# Designing a minibinder against Vibrio vulnificus VV1_0503

The target is the response regulatory domain of VV1_0503, an uncharacterized response regulatory protein from Vibrio vulnificus.

Target sequence: TALVIDDEPFAREELTDLLSETGDIDVIGDAANAIVGLKKINELKPDVVFLDIQMPQVTGIELLGMMDPDTMPYVVFVTAYDQYAIQAFEDNAFDYLLKPVDPERLRKTVKRLS

Starting binder sequence: SRERRKTMTKIVLMVMDDVEKGKFSKEELEDALSKYKKLAKEPGLEEAANNEVLKMLKNKDPEYKEEIPKLTPAEIAQLVKFVVATIELALANQ

Computed backbone of the complex, before any changes:
Amino acid sequence: TALVIDDEPFAREELTDLLSETGDIDVIGDAANAIVGLKKINELKPDVVFLDIQMPQVTGIELLGMMDPDTMPYVVFVTAYDQYAIQAFEDNAFDYLLKPVDPERLRKTVKRLS
Amino acid sequence: SRERRKTMTKIVLMVMDDVEKGKFSKEELEDALSKYKKLAKEPGLEEAANNEVLKMLKNKDPEYKEEIPKLTPAEIAQLVKFVVATIELALANQ
């Protein structure tokens, strides 16, 4: 199961569609900000979160740092900026994807999750 | 540390729940927002910010554990940032 967290509605919809096309992952929710995202992570307990780094008020990196380490999902960052990929590995993210998301690259990430 | 991060997550989720249940008036939320933003911007006031979060939780949840692990200044700043964002979201929805 997966949760998509991104402050841009079109980006959330696009990634959800791409994930559905893989056939290997069930998107069970989304969130427009880190606050709602943290709440849904706690309530839905997804296996993975696709998480935008650049969000207003609280970034995706900051959200990763607030997740409960005993129950946290795998985190895949989705970002327009390459520099965040290095920091994401330092913060123990599972993977990172550059926007615009390449469907073939996404399939590789999804395969690694299984 | 793992225990400190679990505590921070619990605090944020409790604040979100209390705000959603309407336990804070608009005036209380606005006052808290102003106070936390000021504390978050001032170096050396991280302990004061932590004490205000603890006070709020104990006032609204008297069964809350009396001892909270001592957070680092960076952890307190992150916690305050989440609390501020929670309050701002609640005010925007009113």
């Amino acid at each position: 199961t997966a949760l998509v967290i991104d402050d841009e509605p079109f980006a959330r919809e696009e990634l959800t569609d791409l994930l559905s096309e893989t056939g290997d992952i069930d998107v069970i929710g989304d969130a427009a900000n880190a606050i709602v995202g943290l709440k849904k992570i706690n309530e839905l307990k997804p296996d993975v979160v696709f998480l935008d780094i650049q969000m207003p008020q609280v970034t995706g990196i900051e959200l990763l740092g607030m997740m409960d380490p005993d129950t946290m999902p795998y985190v895949v960052f989705v970002t327009a900026y390459d520099q965040y990929a290095i920091q994401a590995f330092e913060d123990n993210a599972f993977d990172y994807l550059l926007k615009p998301v390449d469907p073939e690259r996404l399939r590789k990430t999804v395969k690694r999750l299984s | 540390s793992r225990e400190r991060r679990k505590t921070m997550t619990k605090i944020v989720l409790m604040v979100m729940d209390d705000v959603e249940k309407g336990k804070f008036s608009k005036e209380e939320l606005e006052d808290a927002l102003s106070k936390y933003k000021k504390l978050a911007k001032e170096p050396g006031l991280e302990e004061a910010a932590n004490n205000e979060v603890l006070k709020m939780l104990k006032n609204k949840d008297p069964e809350y554990k009396e001892e909270i692990p001592k957070l680092t200044p960076a952890e307190i700043a992150q916690l305050v940032k989440f609390v501020v964002a929670t309050i701002e979201l609640a005010l925007a929805n009113q």

Every structure and outcome here is a computed prediction rather than a laboratory measurement.

## Round 1: E88M

Would E88M be a step backward for this binder? No, it is a predicted step forward.

In the binder's fifth helix, Glu88 hydrogen-bonds to target Gln57, whereas methionine rests against that residue. Elsewhere, binder Gln78 and Lys81 lose hydrogen bonds to the target backbone, and binder Glu20 stops packing against target Lys39. A flexible nonpolar side chain may suit this spot, though the contacts do not readily explain the gain. This variant becomes the parent sequence, the design on which further substitutions are made.

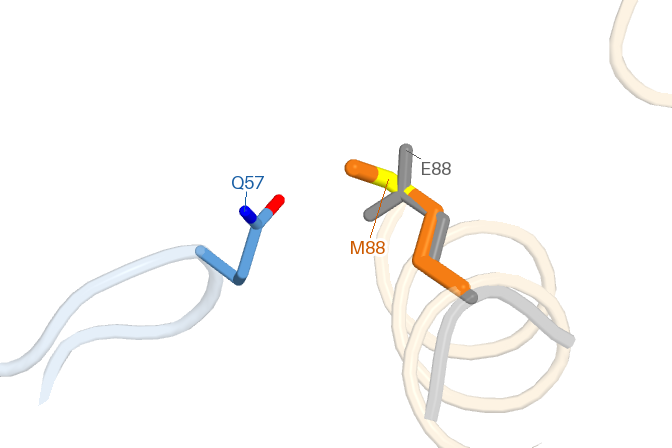
E88M beside target Gln57, with the old side chain in gray, the new one in orange and the target in blue. Dashes in these pictures mark polar contacts in a single prediction; the description keeps to bonds found in a majority of the models.

## Round 2: L13V+K81L

Can the L13V+K81L variant out-bind the parent sequence? No, it is predicted to fall far short.

Leu13, in the binder's first helix, lies against target Leu38 and Asn42, while Lys81, in its fifth, forms a salt bridge with target Glu62. The variant cannot be placed reliably on the target. Valine's shorter reach and the loss of the positive charge are both plausible causes, but their effects cannot be separated. Neither substitution is kept.

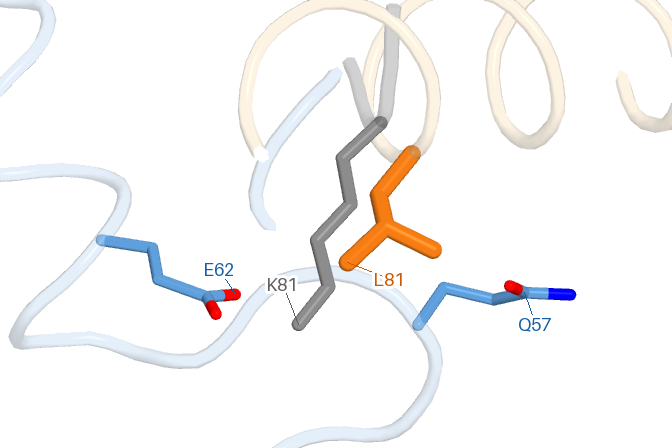
K81L with target Gln57 and Glu62.

## Round 3: K6W

In what direction, if any, would K6W move binding? Downward, according to the prediction.

Lys6, in the binder's first helix, meets Pro69 and Asp70 in a target loop and pairs its charge with the aspartate. Tryptophan finds no lasting contact, and neighboring binder Arg5 loses hydrogen bonds to the backbone of target Leu64 and Met67. A bulky, neutral ring seems a poor match for this acidic loop, and lysine stays.

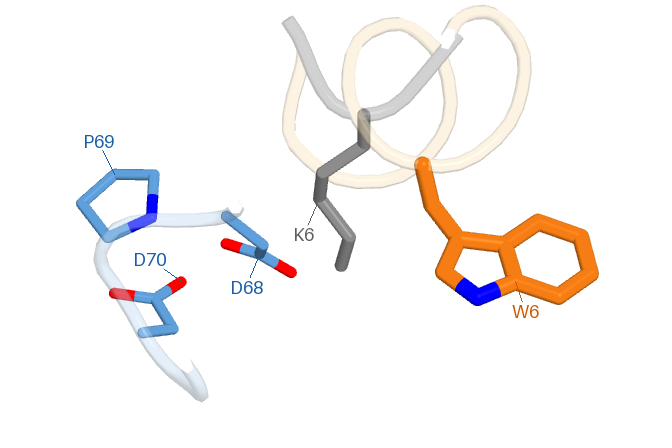
K6W with target Asp68, Pro69 and Asp70.

## Round 4: V12W+E20G

What is the likely effect of V12W+E20G? A large loss in predicted binding.

Both positions lie in the binder's first helix, where Val12 touches target Leu38 and Glu20 forms a salt bridge with target Lys39. No dependable bound arrangement emerges for the variant. Tryptophan may be too big for valine's space, while glycine removes a charge pair and tends to destabilize helices. Either could be responsible, and both are dropped.

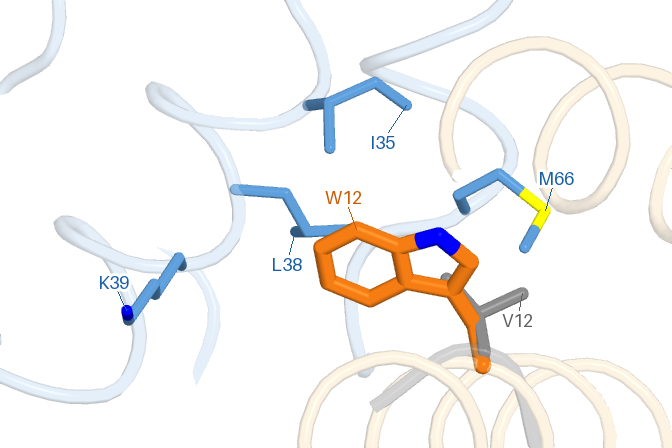
V12W with target Ile35, Leu38, Lys39 and Met66.

## Round 5: L79V

Is binding preserved, improved or reduced following L79V? Computed binding is improved.

Leu79, in the binder's fifth helix, only grazes target Met66, and valine does the same. Nearby, however, binder Phe82 gains a contact with target Glu62. The smaller side chain may let the helix settle more favorably, an indirect effect from the margin of the interface. L79V joins E88M in the parent sequence.

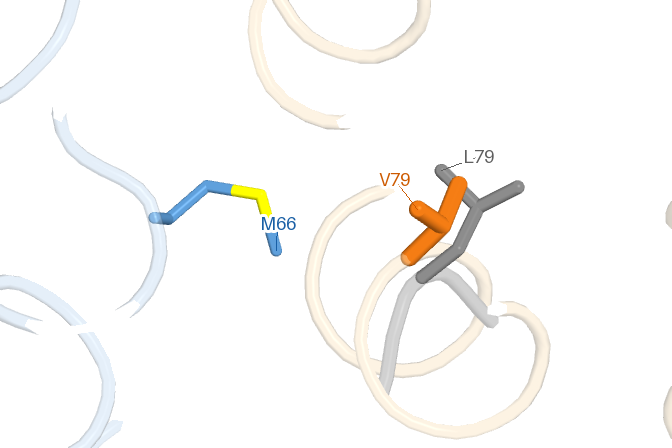
L79V with target Met66.

## Round 6: F82E

How does binding shift, if at all, with F82E? It shifts sharply downward in the prediction.

From the binder's fifth helix, Phe82 nestles among target Ile35, Leu38, Val58, Glu62, Leu63 and Met66. With glutamate there, the binder's position on the target becomes uncertain. This patch is mostly hydrophobic and its one charged residue is negative, so burying a carboxylate in it is probably costly. Phenylalanine is retained.

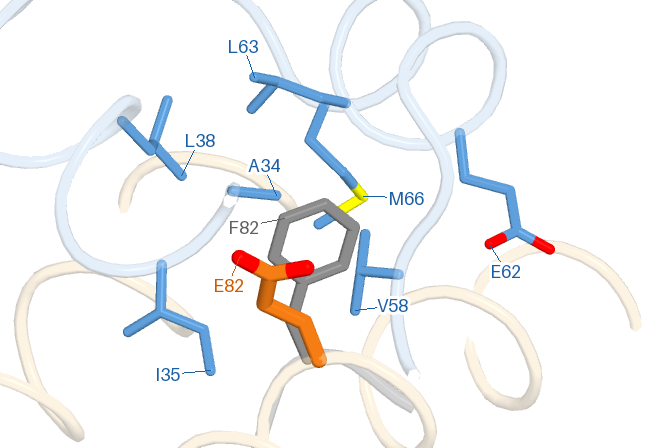
F82E with target Ala34, Ile35, Leu38, Val58, Glu62, Leu63 and Met66.

## Round 7: T9I

Would T9I set this binder back? Yes, modeled binding worsens.

Thr9, in the binder's first helix, hydrogen-bonds to the backbone of target Met66 and Asp68. Isoleucine leans against target Met66, Met67 and Asp68 but has no hydroxyl to make those bonds. Binder Arg2 and Lys6 also lose packing against the target loop, suggesting that threonine helps align this end of the helix. The parent sequence keeps it.

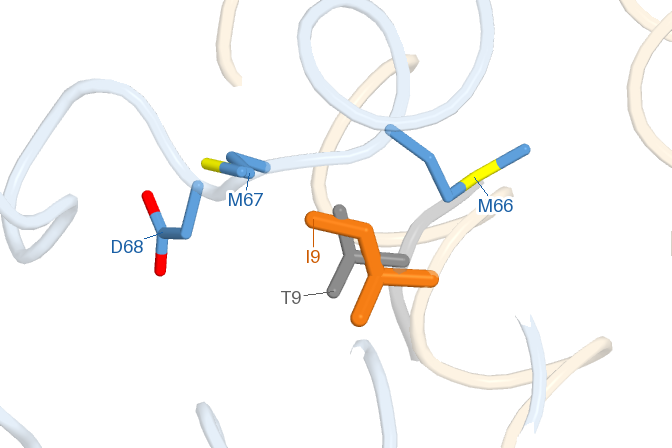
T9I with target Met66, Met67 and Asp68.

## Round 8: K81R

Can the K81R variant bind more tightly than the parent sequence? No, it is expected to fall short.

In the binder's fifth helix, Lys81 both lies against target Glu62 and forms a salt bridge with it. Arginine keeps the bridge and adds a hydrogen bond to the backbone of target Gln57, but loses the packing. Fit may therefore matter here as well as charge. Lysine remains.

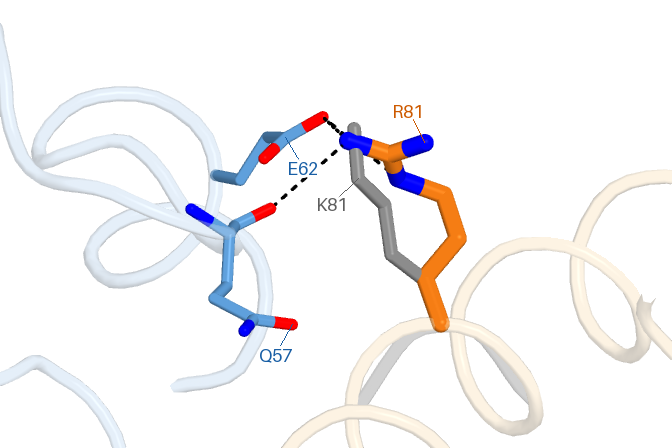
K81R with target Gln57 and Glu62.

## Round 9: F82L

Which way, if at all, would F82L move binding? Far downward, by prediction.

Leucine at this fifth-helix binder position still reaches target Ile35, Val58 and Met66, but misses Leu38, Glu62 and Leu63. Binder Met88 also parts from target Gln57. Taken with F82E, this suggests that being hydrophobic is not enough, and that the patch needs the breadth of the aromatic ring. The substitution is discarded.

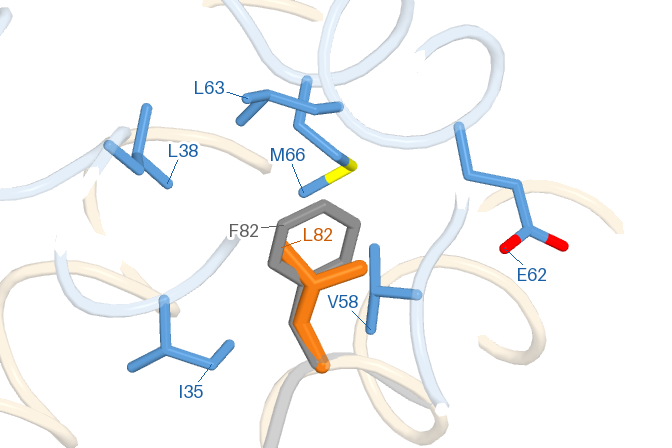
F82L with target Ile35, Leu38, Val58, Glu62, Leu63 and Met66.

## Round 10: K6H

What is K6H likely to do? It brings a predicted loss in binding.

Histidine in the binder's first helix hydrogen-bonds to target Asp68, but gives up lysine's contact with target Pro69 and its salt bridge with target Asp70. Histidine is shorter and mostly uncharged at neutral pH, so, as with K6W, the missing positive charge is a likely cause. The parent sequence is unchanged.

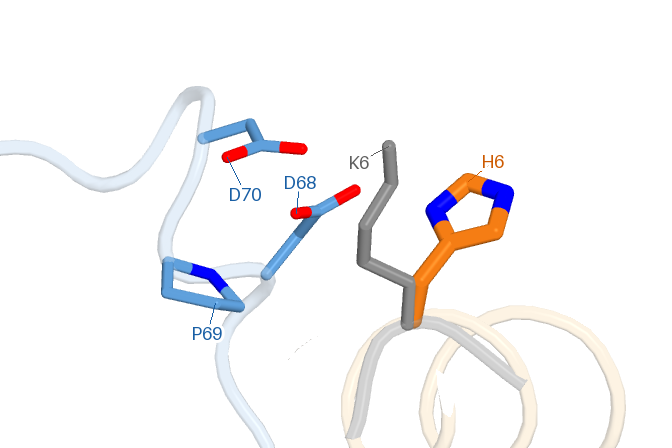
K6H with target Asp68, Pro69 and Asp70.

## Round 11: M16I+A85E

Does M16I+A85E preserve, improve or reduce binding? It improves predicted binding.

In the binder's first helix, Met16 touches target Ile35 and Leu38, while isoleucine touches target Ile35 and Lys39. In its fifth helix, Ala85 reaches only target Ile35, whereas the longer glutamate also extends to target Gln57 and Val58. Binder Met88 loses its contact with that glutamine. The wider coverage may help, but neither substitution can be credited alone. Both enter the parent sequence.

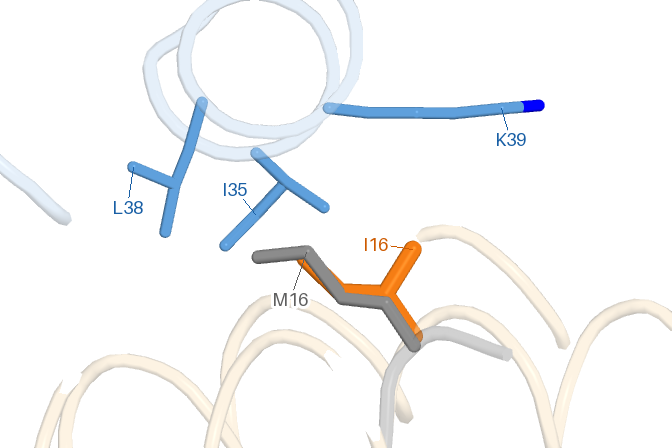
M16I with target Ile35, Leu38 and Lys39.

## Round 12: Q78M

Would Q78M be a step backward? Yes, computed binding becomes much worse.

Gln78, in the binder's fifth helix, merely brushes target Met66. Methionine settles against both Glu62 and Met66 of the target, and binder Thr86 gains a contact with target Ile35. These additions do not explain the loss, a reminder that more contact need not make a better design. Glutamine stays.

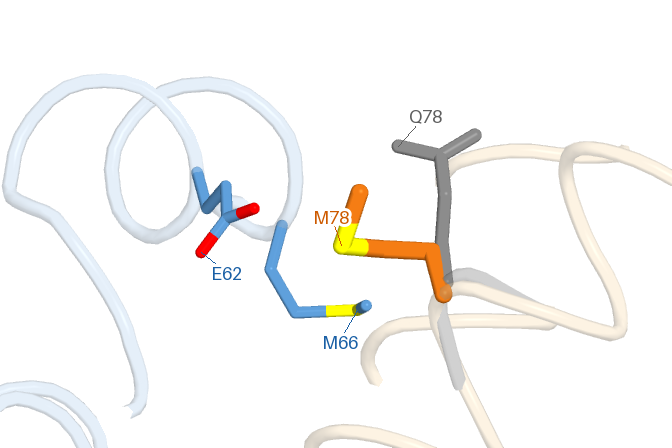
Q78M with target Glu62 and Met66.

## Round 13: M8V

Can the M8V variant out-bind the parent sequence? No, it falls far short in the prediction.

Met8, in the binder's first helix, contacts target Met66, as does valine. Elsewhere, binder Thr9 loses its packing against target Asp68, and binder Lys81 gains contact with target Val58. A short, branched side chain may fill the space less well and shift the helix, though these modest changes hardly account for so large a drop. Methionine is kept.

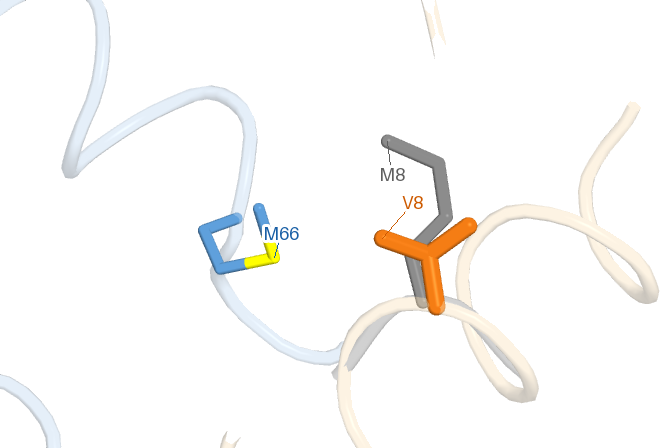
M8V with target Met66.

## Round 14: R5L+I16Q

In what direction, if any, would R5L+I16Q move binding? Steeply downward, as modeled.

Both sites are in the binder's first helix. Its Arg5 hydrogen-bonds to the backbone of target Leu64, Gly65 and Met67, where a helix gives way to a loop; leucine only rests against target Met66 and Pro69. Glutamine at binder position 16 keeps contact with target Ile35 and hydrogen-bonds to its backbone, but no longer touches target Lys39. Losing arginine's bonds is a plausible cause, although either substitution may contribute. Neither is carried forward.

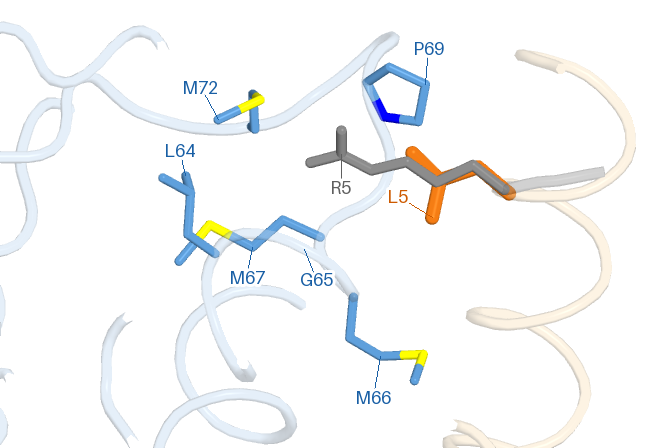
R5L with target Leu64, Gly65, Met66, Met67, Pro69 and Met72.

## Round 15: R2L+K6E

What is the likely effect of R2L+K6E? A large predicted loss in binding.

Early in the binder's first helix, Arg2 and Lys6 both form salt bridges with target Asp70. Leucine retains only arginine's contact with target Pro69, and glutamate puts a negative charge near target Asp68 and Asp70. Other contacts rearrange, including a new hydrogen bond from binder Glu85 to the backbone of target Val58. Trading attraction for repulsion probably outweighs such gains, though each substitution's share is unknown. The pair is dropped.

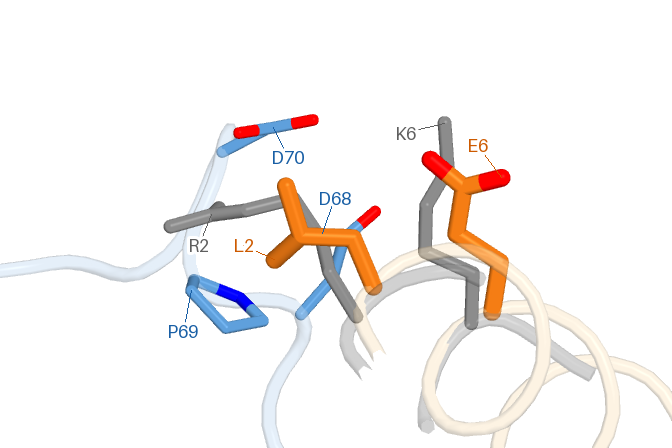
R2L+K6E with target Asp68, Pro69 and Asp70.

## Round 16: R5T+L13E

Is binding preserved, improved or reduced following R5T+L13E? Predicted binding is greatly reduced.

In the binder's first helix, threonine still touches target Pro69 but makes none of arginine's backbone hydrogen bonds. Glutamate replaces leucine's packing against target Leu38 and Asn42 with a hydrogen bond to that asparagine. Binder Lys6, Thr9 and Val12 all lose some packing, although binder Met88 regains target Gln57. The first helix appears to sit less snugly, through either substitution or both, and neither is kept.

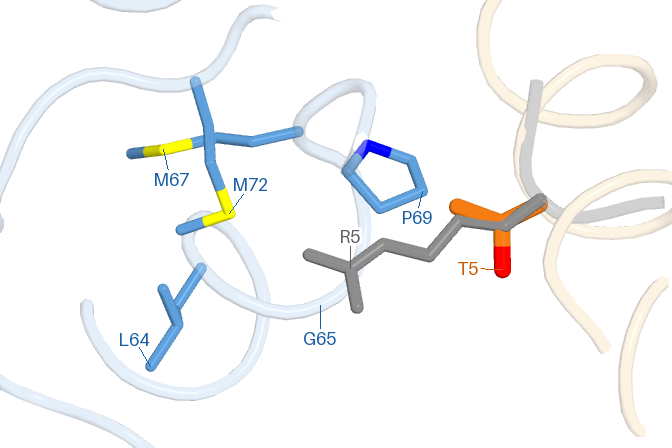
R5T with target Leu64, Gly65, Met67, Pro69 and Met72.

## The final design

The best design carries M16I+L79V+A85E+E88M. It is predicted to bind far better than the starting sequence, and its interface is modeled with confidence.

Final binder sequence: SRERRKTMTKIVLMVIDDVEKGKFSKEELEDALSKYKKLAKEPGLEEAANNEVLKMLKNKDPEYKEEIPKLTPAEIAQVVKFVVETIMLALANQ

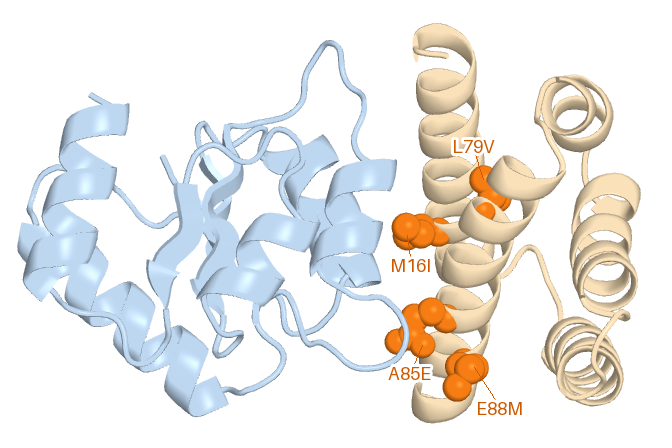
The whole final complex, with the target in pale blue, the binder in pale orange and the side chains that differ from the start as orange spheres.

## What this target wants

The predictions favor a broad aromatic side chain, binder Phe82, on the hydrophobic patch around target Ile35, Leu38, Val58, Leu63 and Met66. Binder Met8, Val12, Leu13, Ile16 and Leu89 supply nonpolar contacts around it, though only Met8 among these is tested alone.

Along the target's acidic loop, they favor positive charges and hydrogen-bond donors: binder Arg2 and Lys6 for target Asp70, and binder Arg5 and Thr9 for the nearby backbone. Single substitutions support Lys6 and Thr9, while the evidence for the arginines comes from pairs. Elsewhere, binder Lys81 and Glu20 complement target Glu62 and Lys39, respectively. Predicted gains come from binder Val79, from Met88, and from Ile16 together with Glu85.

The predictions argue against shrinking or charging binder Phe82, shortening binder Met8, or giving up the charge pairs and backbone hydrogen bonds at the loop. They also counsel caution with swaps that look conservative, such as K81R, or that simply add contact, such as Q78M.